Side-chain replacements in an antibody Fv modeled against a glyoxalase-family protein

The target is a glyoxalase/bleomycin resistance protein/dioxygenase from Bacillaceae.

Target sequence: MVLKRLDTVCLMVKDIERAGCWYEKSLDLKEVFRGNGYRVLAPEAGGVPITLEEGVPESGGSYPIFFVENAEQVHDALKQRGVKTSAVQTDKDNRFFDFWDPDGNRMQVCYYIE

Starting antibody Fv, numbered sequentially along each chain: VH: DVQLQESGPSLVKPSQTLSLTCSVTGDSITGGLWSWIRKFPGNRLEYMGFVLNGWKIKYNPSLKSRISITRDTSKNQYYLDLNSVTTEDTATYYCANLVDDYWGQGTLVTVSA VL: DIVLTQSPATLSVTPGNSVSLSCRASQSVDDALHWYQQKSHESPRLLIKYASQSISGIPSRFSGSGSGTDFTLSINSVETEDFGMYFCQQNFDYQITFGGGTKLEIK

The two are predicted to dock like this:
Amino acid sequence: MVLKRLDTVCLMVKDIERAGCWYEKSLDLKEVFRGNGYRVLAPEAGGVPITLEEGVPESGGSYPIFFVENAEQVHDALKQRGVKTSAVQTDKDNRFFDFWDPDGNRMQVCYYIE
Amino acid sequence: DVQLQESGPSLVKPSQTLSLTCSVTGDSITGGLWSWIRKFPGNRLEYMGFVLNGWKIKYNPSLKSRISITRDTSKNQYYLDLNSVTTEDTATYYCANLVDDYWGQGTLVTVSA
Amino acid sequence: DIVLTQSPATLSVTPGNSVSLSCRASQSVDDALHWYQQKSHESPRLLIKYASQSISGIPSRFSGSGSGTDFTLSINSVETEDFGMYFCQQNFDYQITFGGGTKLEIK
Repeated sequence: MVLKRLDTVCLMVKDIERAGCWYEKSLDLKEVFRGNGYRVLAPEAGGVPITLEEGVPESGGSYPIFFVENAEQVHDALKQRGVKTSAVQTDKDNRFFDFWDPDGNRMQVCYYIE
Repeated sequence: DVQLQESGPSLVKPSQTLSLTCSVTGDSITGGLWSWIRKFPGNRLEYMGFVLNGWKIKYNPSLKSRISITRDTSKNQYYLDLNSVTTEDTATYYCANLVDDYWGQGTLVTVSA
Repeated sequence: DIVLTQSPATLSVTPGNSVSLSCRASQSVDDALHWYQQKSHESPRLLIKYASQSISGIPSRFSGSGSGTDFTLSINSVETEDFGMYFCQQNFDYQITFGGGTKLEIK
């Protein structure tokens, strides 16, 4: 048995039309496909796409982390867009902060020198 | 500005492999949905296949036995190979990003003896 | 496979008149249906996305409607620059297909 790749990450949202709009406007993701009860959104720079599924959001232990080139700049942009964020934190070589979508799905932004 | 440019032979003999390159400038092919589309002499468009976010590849089922799409992110290029061509494969071939509405100029490939 | 059927195949119109172009899907694509224009010697360009959403830089005389299986592109007061091919395209459920096209020509 061979797992080839991580194909997508699914997030449960209460209202897929509203959530799709939010992810496009707030996070600058681009919708690439729709299906029955789901929408697939891709980060502009690439990587694993996010799949929004209509259903009941739940607190989970897993959350997506987005790498960015400047954590403070992204933090400021998200705050200006009205996105709920934590403060920017530093951990050795990492700069990071949490943010949430309207349904309470936790996500994180990180930066580190590669 | 984002630009896409097709390159490759304009004439291919039947039974050979048609090989095309799409060179992309102004955007990275590691993100987004990058496609091959062709237009036949009767002005019919046919979707051929895509690469999504640099790694997820899917083909039009009607071409699945003959088509290969690959990419080289270091050159910011993606490629089309179409095997065992016939005169019915004569078309203008486009590379495109359908989500952002970027298209190459198209390249006419004629399949004839 | 999701098949898109466009009608009519050819539509002749006098500039200044309005027209409607039809696209019918073989199964529901919700609103994942888009309209493209291709003029002679040009690459296609997007006119309408997601059935009815406007595109920046596209004249307001172009509008779209429909959902599920039946979709319409409307062109109010056709101009001479509008003549050419029109295609619908769907991207439902990881499938991408184009319709057979409608040719808009001068009457």

The complexes described here are computed models, and every binding outcome is a prediction drawn from them rather than a measurement.

The first round makes heavy-chain L52F in CDR-H2, which in the model appears to leave the antibody better at binding. Leu52 rests against target Val32 alone, whereas Phe52 keeps that contact and also reaches target Ala42 and Pro49. The larger ring probably covers more of this nonpolar patch. The variant becomes the parent, the best design so far, on which the next replacement is made.

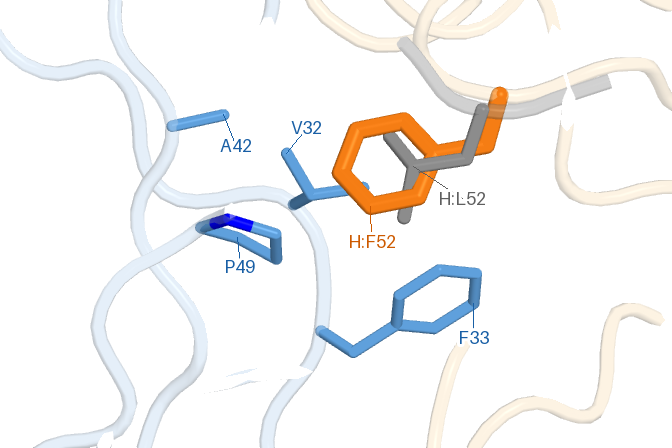
Heavy-chain L52F beside target Val32, Phe33, Ala42 and Pro49, with the old side chain gray, the new one orange and target residues blue. Here and below, any dashes link polar atoms that lie close in one sampled model; the discussion ignores those that don't recur across predictions.

Next comes light-chain F92L in CDR-L3, and the prediction is that it weakens binding. Phe92 lies along target Arg34, Gly35 and Asn36, but leucine meets only Gly35. Light-chain Asn91 also loses its hydrogen bond to the backbone of target Val32. A flat ring seems to suit this stretch better than a branched side chain, and Phe92 stays.

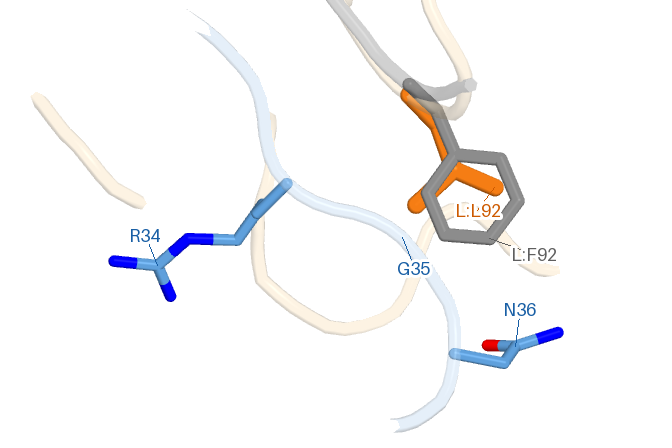
Light-chain F92L with target Arg34, Gly35 and Asn36.

Heavy-chain G31V, in CDR-H1, is computed to lower affinity. Gly31 only grazes the target loop from Glu44 to Gly46, while valine presses against Ala45 and Gly46. Light-chain Asp30 gains a salt bridge to target Arg34, but heavy-chain Thr30 loses its hydrogen bond to the target Ala45 backbone, and heavy-chain Asn53 and light-chain Asn91 lose packing contacts. The added bulk may shift how the antibody sits. The parent is kept.

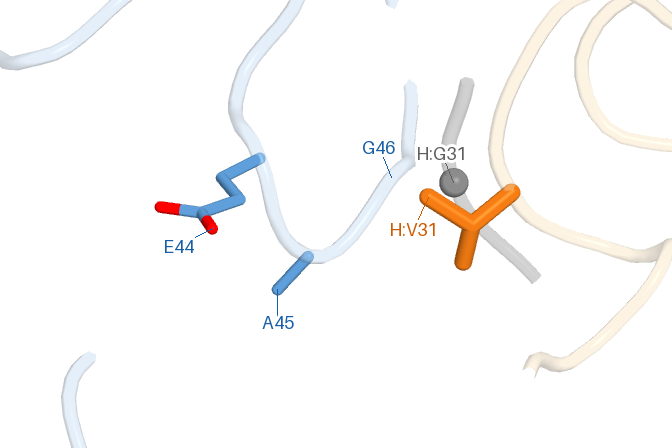
Heavy-chain G31V with target Glu44, Ala45 and Gly46.

Given light-chain N91R in CDR-L3, the variant is expected to equal the parent in binding. Arginine still lies against target Phe33 but lacks the hydrogen bond that Asn91 makes to the target Val32 backbone. Its long side chain may pack well enough to offset that loss. The replacement is not carried forward.

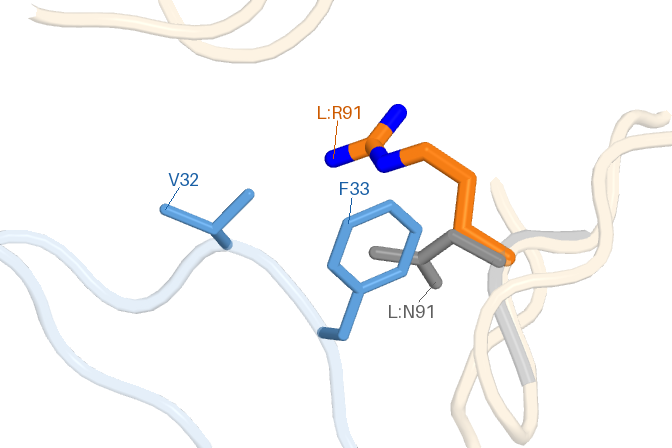
Light-chain N91R with target Val32 and Phe33.

For light-chain F92Y, the predicted verdict is neutral. Tyrosine preserves the ring's contact with target Arg34 and Gly35, and exchanges packing against target Asn36 for a hydrogen bond to its backbone. Together with the leucine result, this suggests that the aromatic ring matters and the hydroxyl adds little. The parent keeps Phe92.

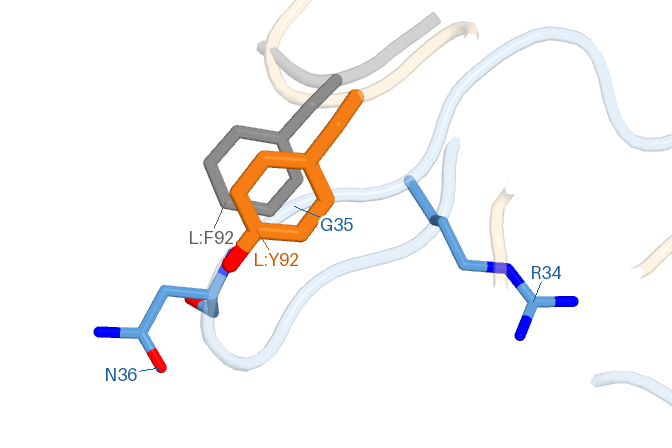
Light-chain F92Y with target Arg34, Gly35 and Asn36.

Heavy-chain G32N, within CDR-H1, has a neutral influence on modeled binding. Neither glycine nor asparagine does more than brush target Glu44. Elsewhere, heavy-chain Trp55 trades contact with target Asp7 for target Gly47, and heavy-chain Asp100 comes near the like charge of target Glu44. The position appears peripheral, and glycine stays.

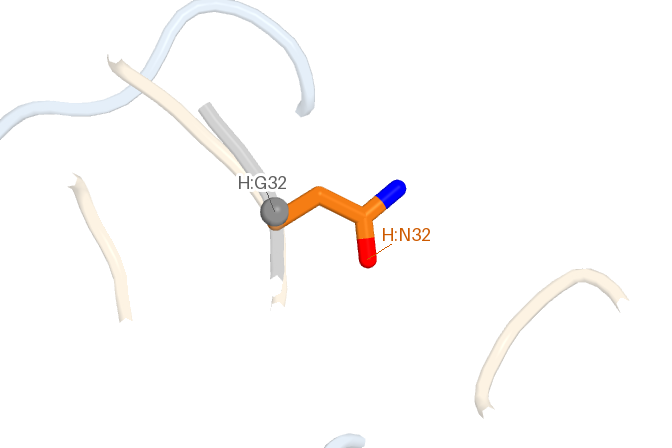
Heavy-chain G32N, with no target residue near enough to be drawn.

In the model, heavy-chain G31D appears to leave binding no better or worse. Like glycine, aspartate only skims target Glu44 and Ala45. Heavy-chain Asn53 and Trp55 gain hydrogen bonds to the target backbone, while heavy-chain Phe52 leaves target Val32 and Pro49 for Gly46, so gains and losses may cancel. The heavy-chain Thr30 hydrogen bond disappears here too, so its loss alone cannot explain the valine result. Gly31 is retained.

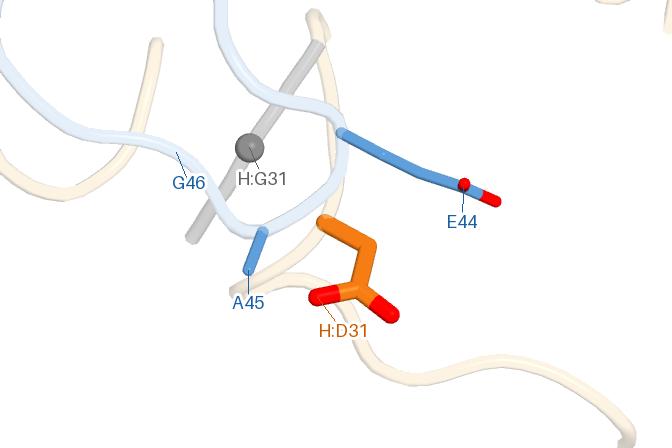
Heavy-chain G31D with target Glu44, Ala45 and Gly46.

With light-chain A32L in CDR-L1, the variant is expected to bind less well than the parent. Leucine settles against target Arg34, which alanine hardly reaches, and heavy-chain Phe52 and light-chain Tyr94 gain packing too. However, light-chain Asn91 loses its hold on target Val32 and Phe33, and heavy-chain Asp100 approaches the negative target Glu44. The larger residue plausibly disturbs its neighbors more than it helps, and it is set aside.

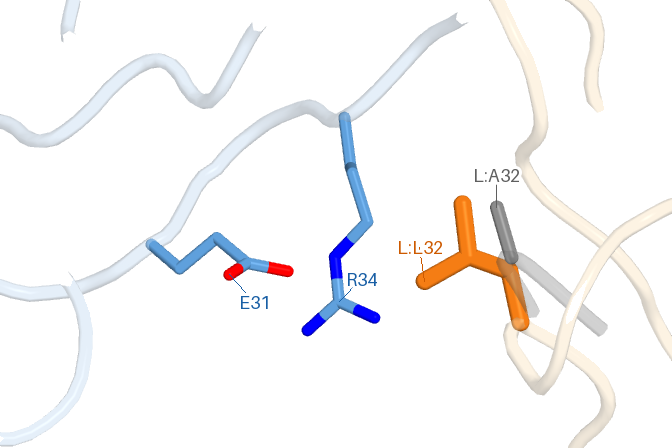
Light-chain A32L with target Glu31 and Arg34.

Heavy-chain L33V, in CDR-H1, is computed to enhance affinity. Both side chains touch target Val32 and Phe33, so the differences lie around them. Heavy-chain Phe52 now reaches target Phe33, light-chain Tyr94 meets target Tyr38, and heavy-chain Trp55 exchanges packing against target Asp7 for a hydrogen bond. Heavy-chain Asn53 and Val99 lose contact with target Gly46 and Val32, respectively. The shorter side chain may let the nearby rings settle more closely. This variant becomes the parent, carrying L52F and L33V.

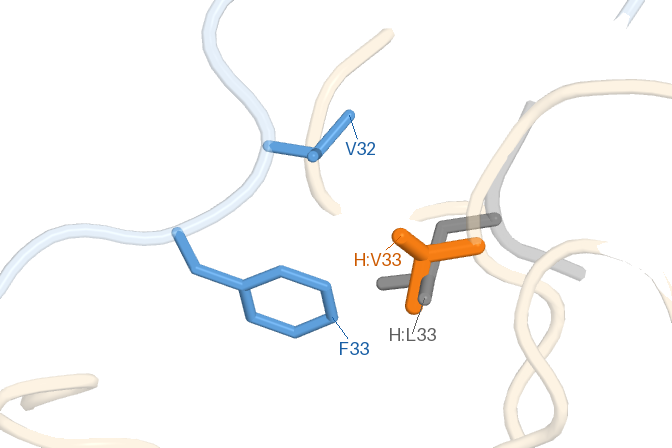
Heavy-chain L33V with target Val32 and Phe33.

The next round makes heavy-chain N53Y in CDR-H2, and the prediction is weaker binding. Asn53 hydrogen bonds to the backbone of target Gly47. Tyrosine bonds to the target Leu6 backbone instead and spreads over target Asp7, Gly47, Val48 and Pro49, while heavy-chain Trp55 loses its contacts with target Arg5 and Asp7. Broader contact apparently fails to repay what it displaces, and Asn53 stays.

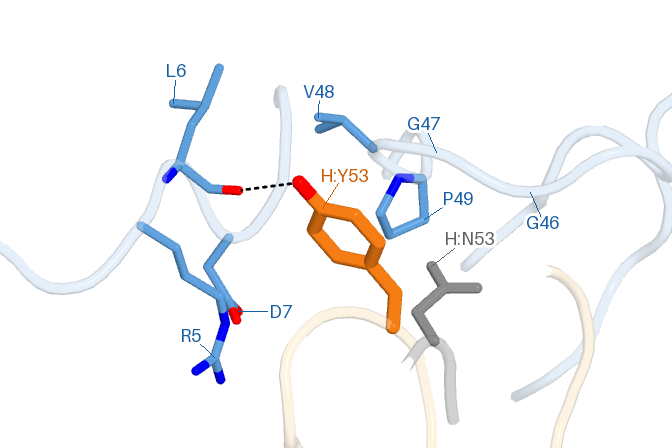
Heavy-chain N53Y with target Arg5 to Asp7 and Gly46 to Pro49.

For heavy-chain F52L, which restores the starting residue, the predicted verdict is strongly unfavorable. Phe52 spans target Val32, Phe33, Ala42 and Pro49, whereas leucine reaches only Val32. Neighboring residues recover some earlier packing, evidently too little to compensate. This supports the inference that covering the nonpolar patch is important, and Phe52 is kept.

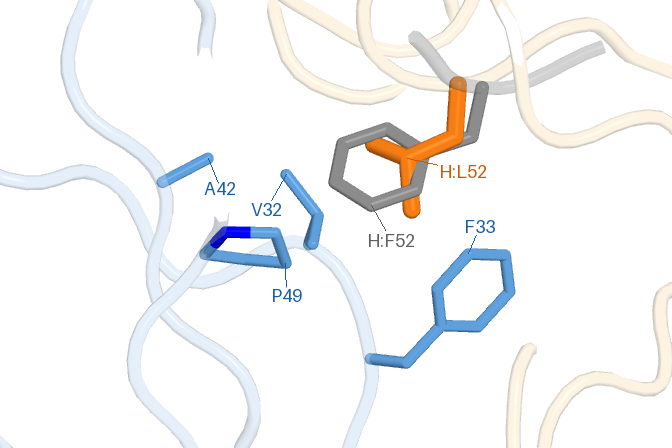
Heavy-chain F52L with target Val32, Phe33, Ala42 and Pro49.

Light-chain D93R, within CDR-L3, strongly disfavors binding in the model. The backbone-to-backbone hydrogen bond with target Arg34 survives, but the aspartate's bond to target Tyr38 is lost, as is the contact between light-chain Tyr94 and that tyrosine. Placing a long, positive side chain near target Arg34 may add repulsion. Asp93 remains.

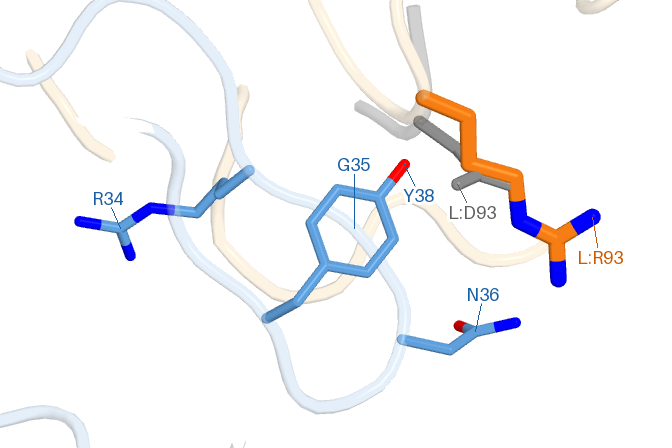
Light-chain D93R with target Arg34, Gly35, Asn36 and Tyr38.

Light-chain Y50D, in CDR-L2, appears to leave modeled binding about where it was. Tyr50 hydrogen bonds to target Glu31 and leans on target Arg34, and aspartate replaces these contacts with a salt bridge to Arg34. The charge pair seems a fair exchange, even though heavy-chain Trp55 loses its hydrogen bond to target Asp7. The parent keeps Tyr50.

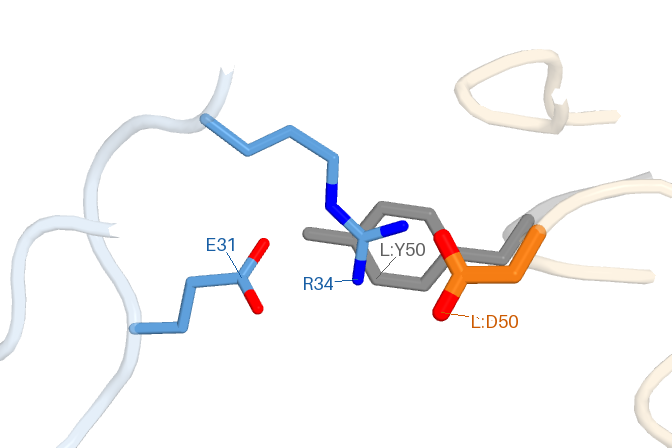
Light-chain Y50D with target Glu31 and Arg34.

For light-chain D31N in CDR-L1, the expectation is that binding is essentially unchanged. The salt bridge from Asp31 to target Arg34 becomes a hydrogen bond from the neutral amide. A polar partner therefore seems sufficient here, with or without a charge. Asp31 is retained.

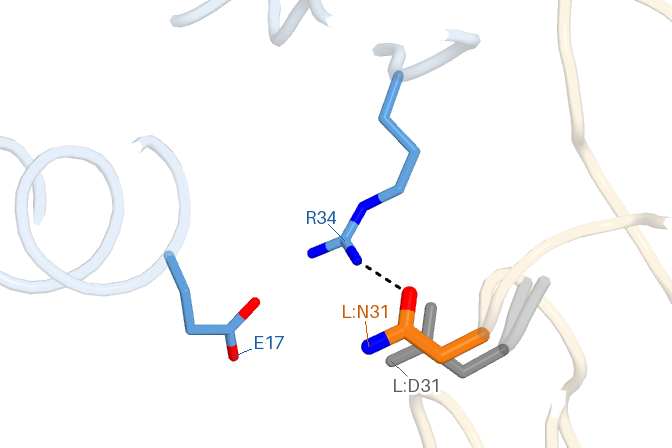
Light-chain D31N with target Glu17 and Arg34.

Heavy-chain N53S is predicted to lower affinity. Serine keeps the hydrogen bond to the target Gly47 backbone, and heavy-chain Phe52 and Val99 even gain contact with target Val40 and Val32, respectively. Heavy-chain Trp55 loses its bond to target Asp7, but light-chain Y50D tolerates the same loss. The contacts do not clearly explain this result, and the parent stands.

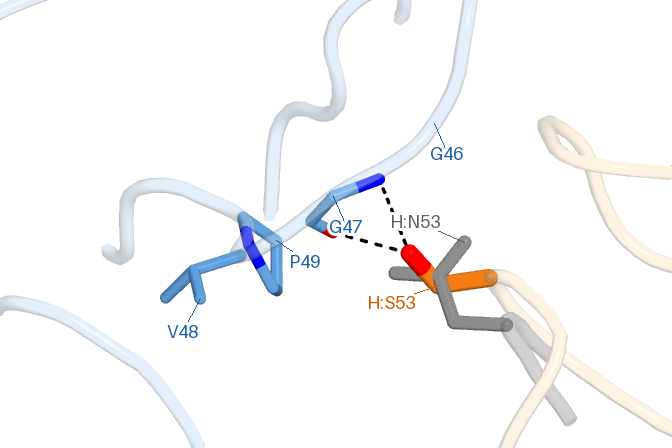
Heavy-chain N53S with target Gly46, Gly47, Val48 and Pro49.

Given light-chain N91K, the variant is expected to surpass the parent in binding. In the current parent, Asn91 no longer makes its earlier contacts and only grazes target Arg34. Lysine lies against target Phe33 and hydrogen bonds to the target Val32 backbone. A flexible hydrocarbon chain ending in an amine probably suits both tasks, whereas arginine, tried in an earlier parent, supplies only the packing. Lys91 joins the parent.

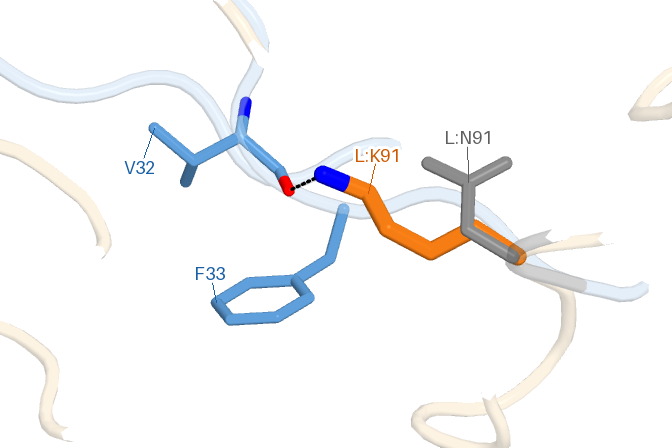
Light-chain N91K with target Val32 and Phe33.

In the model, light-chain Y50A appears to leave the antibody worse at binding. Alanine gives up the hydrogen bond to target Glu31 and the contact with target Arg34, and forms nothing lasting in their place. Comparison with aspartate suggests that the ring is dispensable only when another interaction substitutes for it. Tyr50 stays.

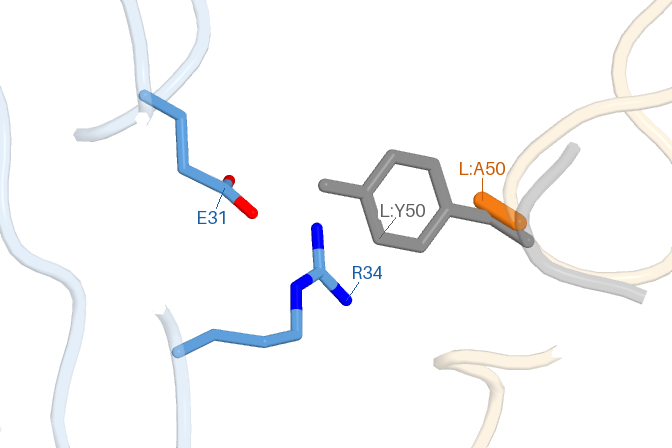
Light-chain Y50A with target Glu31 and Arg34.

With light-chain K91D, the prediction is that binding weakens. Aspartate loses the lysine's contacts with target Val32 and Phe33 and scarcely reaches target Arg34, while light-chain Asp93 loses a hydrogen bond to the target Asn36 backbone. A short carboxylate offers little nonpolar surface and cannot donate a hydrogen bond to a backbone carbonyl, which likely accounts for the result. Lys91 is kept.

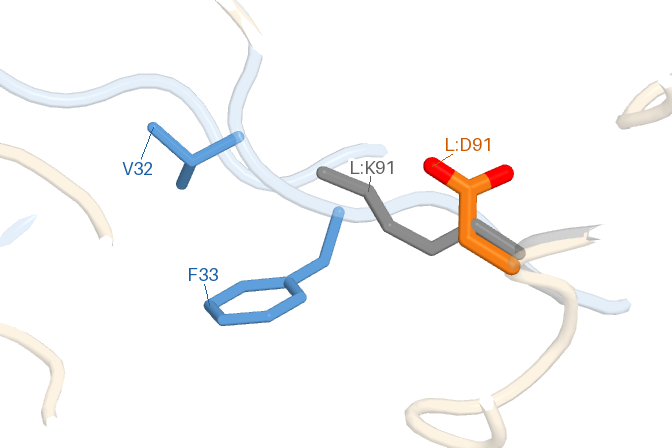
Light-chain K91D with target Val32 and Phe33.

The best design overall carries heavy-chain L33V and L52F with light-chain N91K. It is predicted to bind far better than the starting antibody, and its interface is modeled with confidence.

Final sequence: VH: DVQLQESGPSLVKPSQTLSLTCSVTGDSITGGVWSWIRKFPGNRLEYMGFVFNGWKIKYNPSLKSRISITRDTSKNQYYLDLNSVTTEDTATYYCANLVDDYWGQGTLVTVSA VL: DIVLTQSPATLSVTPGNSVSLSCRASQSVDDALHWYQQKSHESPRLLIKYASQSISGIPSRFSGSGSGTDFTLSINSVETEDFGMYFCQQKFDYQITFGGGTKLEIK

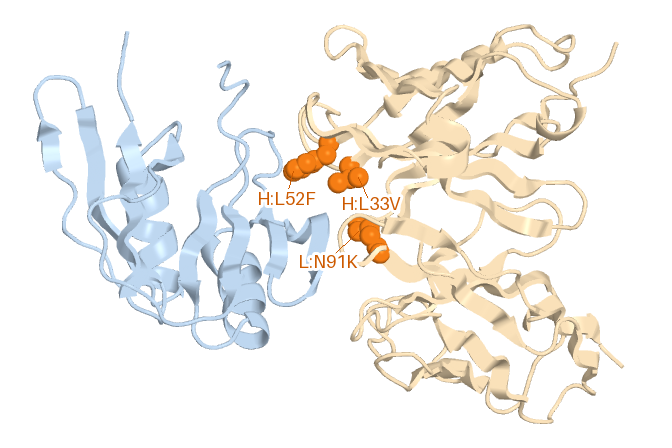
The whole final complex, with the target pale blue, the antibody pale orange and the side chains that differ from the start as orange spheres.

The predictions favor a binder that closely covers target Val32 and Phe33 and the adjoining Ala42 and Pro49. This calls for an aromatic ring at heavy-chain position 52 and a compact valine at heavy-chain position 33, with heavy-chain Phe50 and light-chain Tyr94 also against target Phe33. At light-chain position 91 they favor lysine, which both touches that ring and bonds to the neighboring backbone.

Around this core, the predictions favor an aromatic residue at light-chain position 92, aspartate at light-chain 93 to bond with target Tyr38, and side chains at light-chain 31 and 50 that engage target Arg34, whether charged or not. Asparagine is preferred at heavy-chain 53. Salt bridges from heavy-chain Lys56 to target Asp7 and from heavy-chain Asp100 to target Lys30 appear in both the starting and final models, although no round tests them.

The models argue against exchanging the rings at heavy-chain 52 or light-chain 92 for leucine, reversing the charge of light-chain Lys91 or Asp93, and trimming light-chain Tyr50 to alanine. They also disfavor added hydrophobic bulk at heavy-chain 31 and 53 and light-chain 32, where a larger side chain gains contacts of its own while its neighbors lose some of theirs.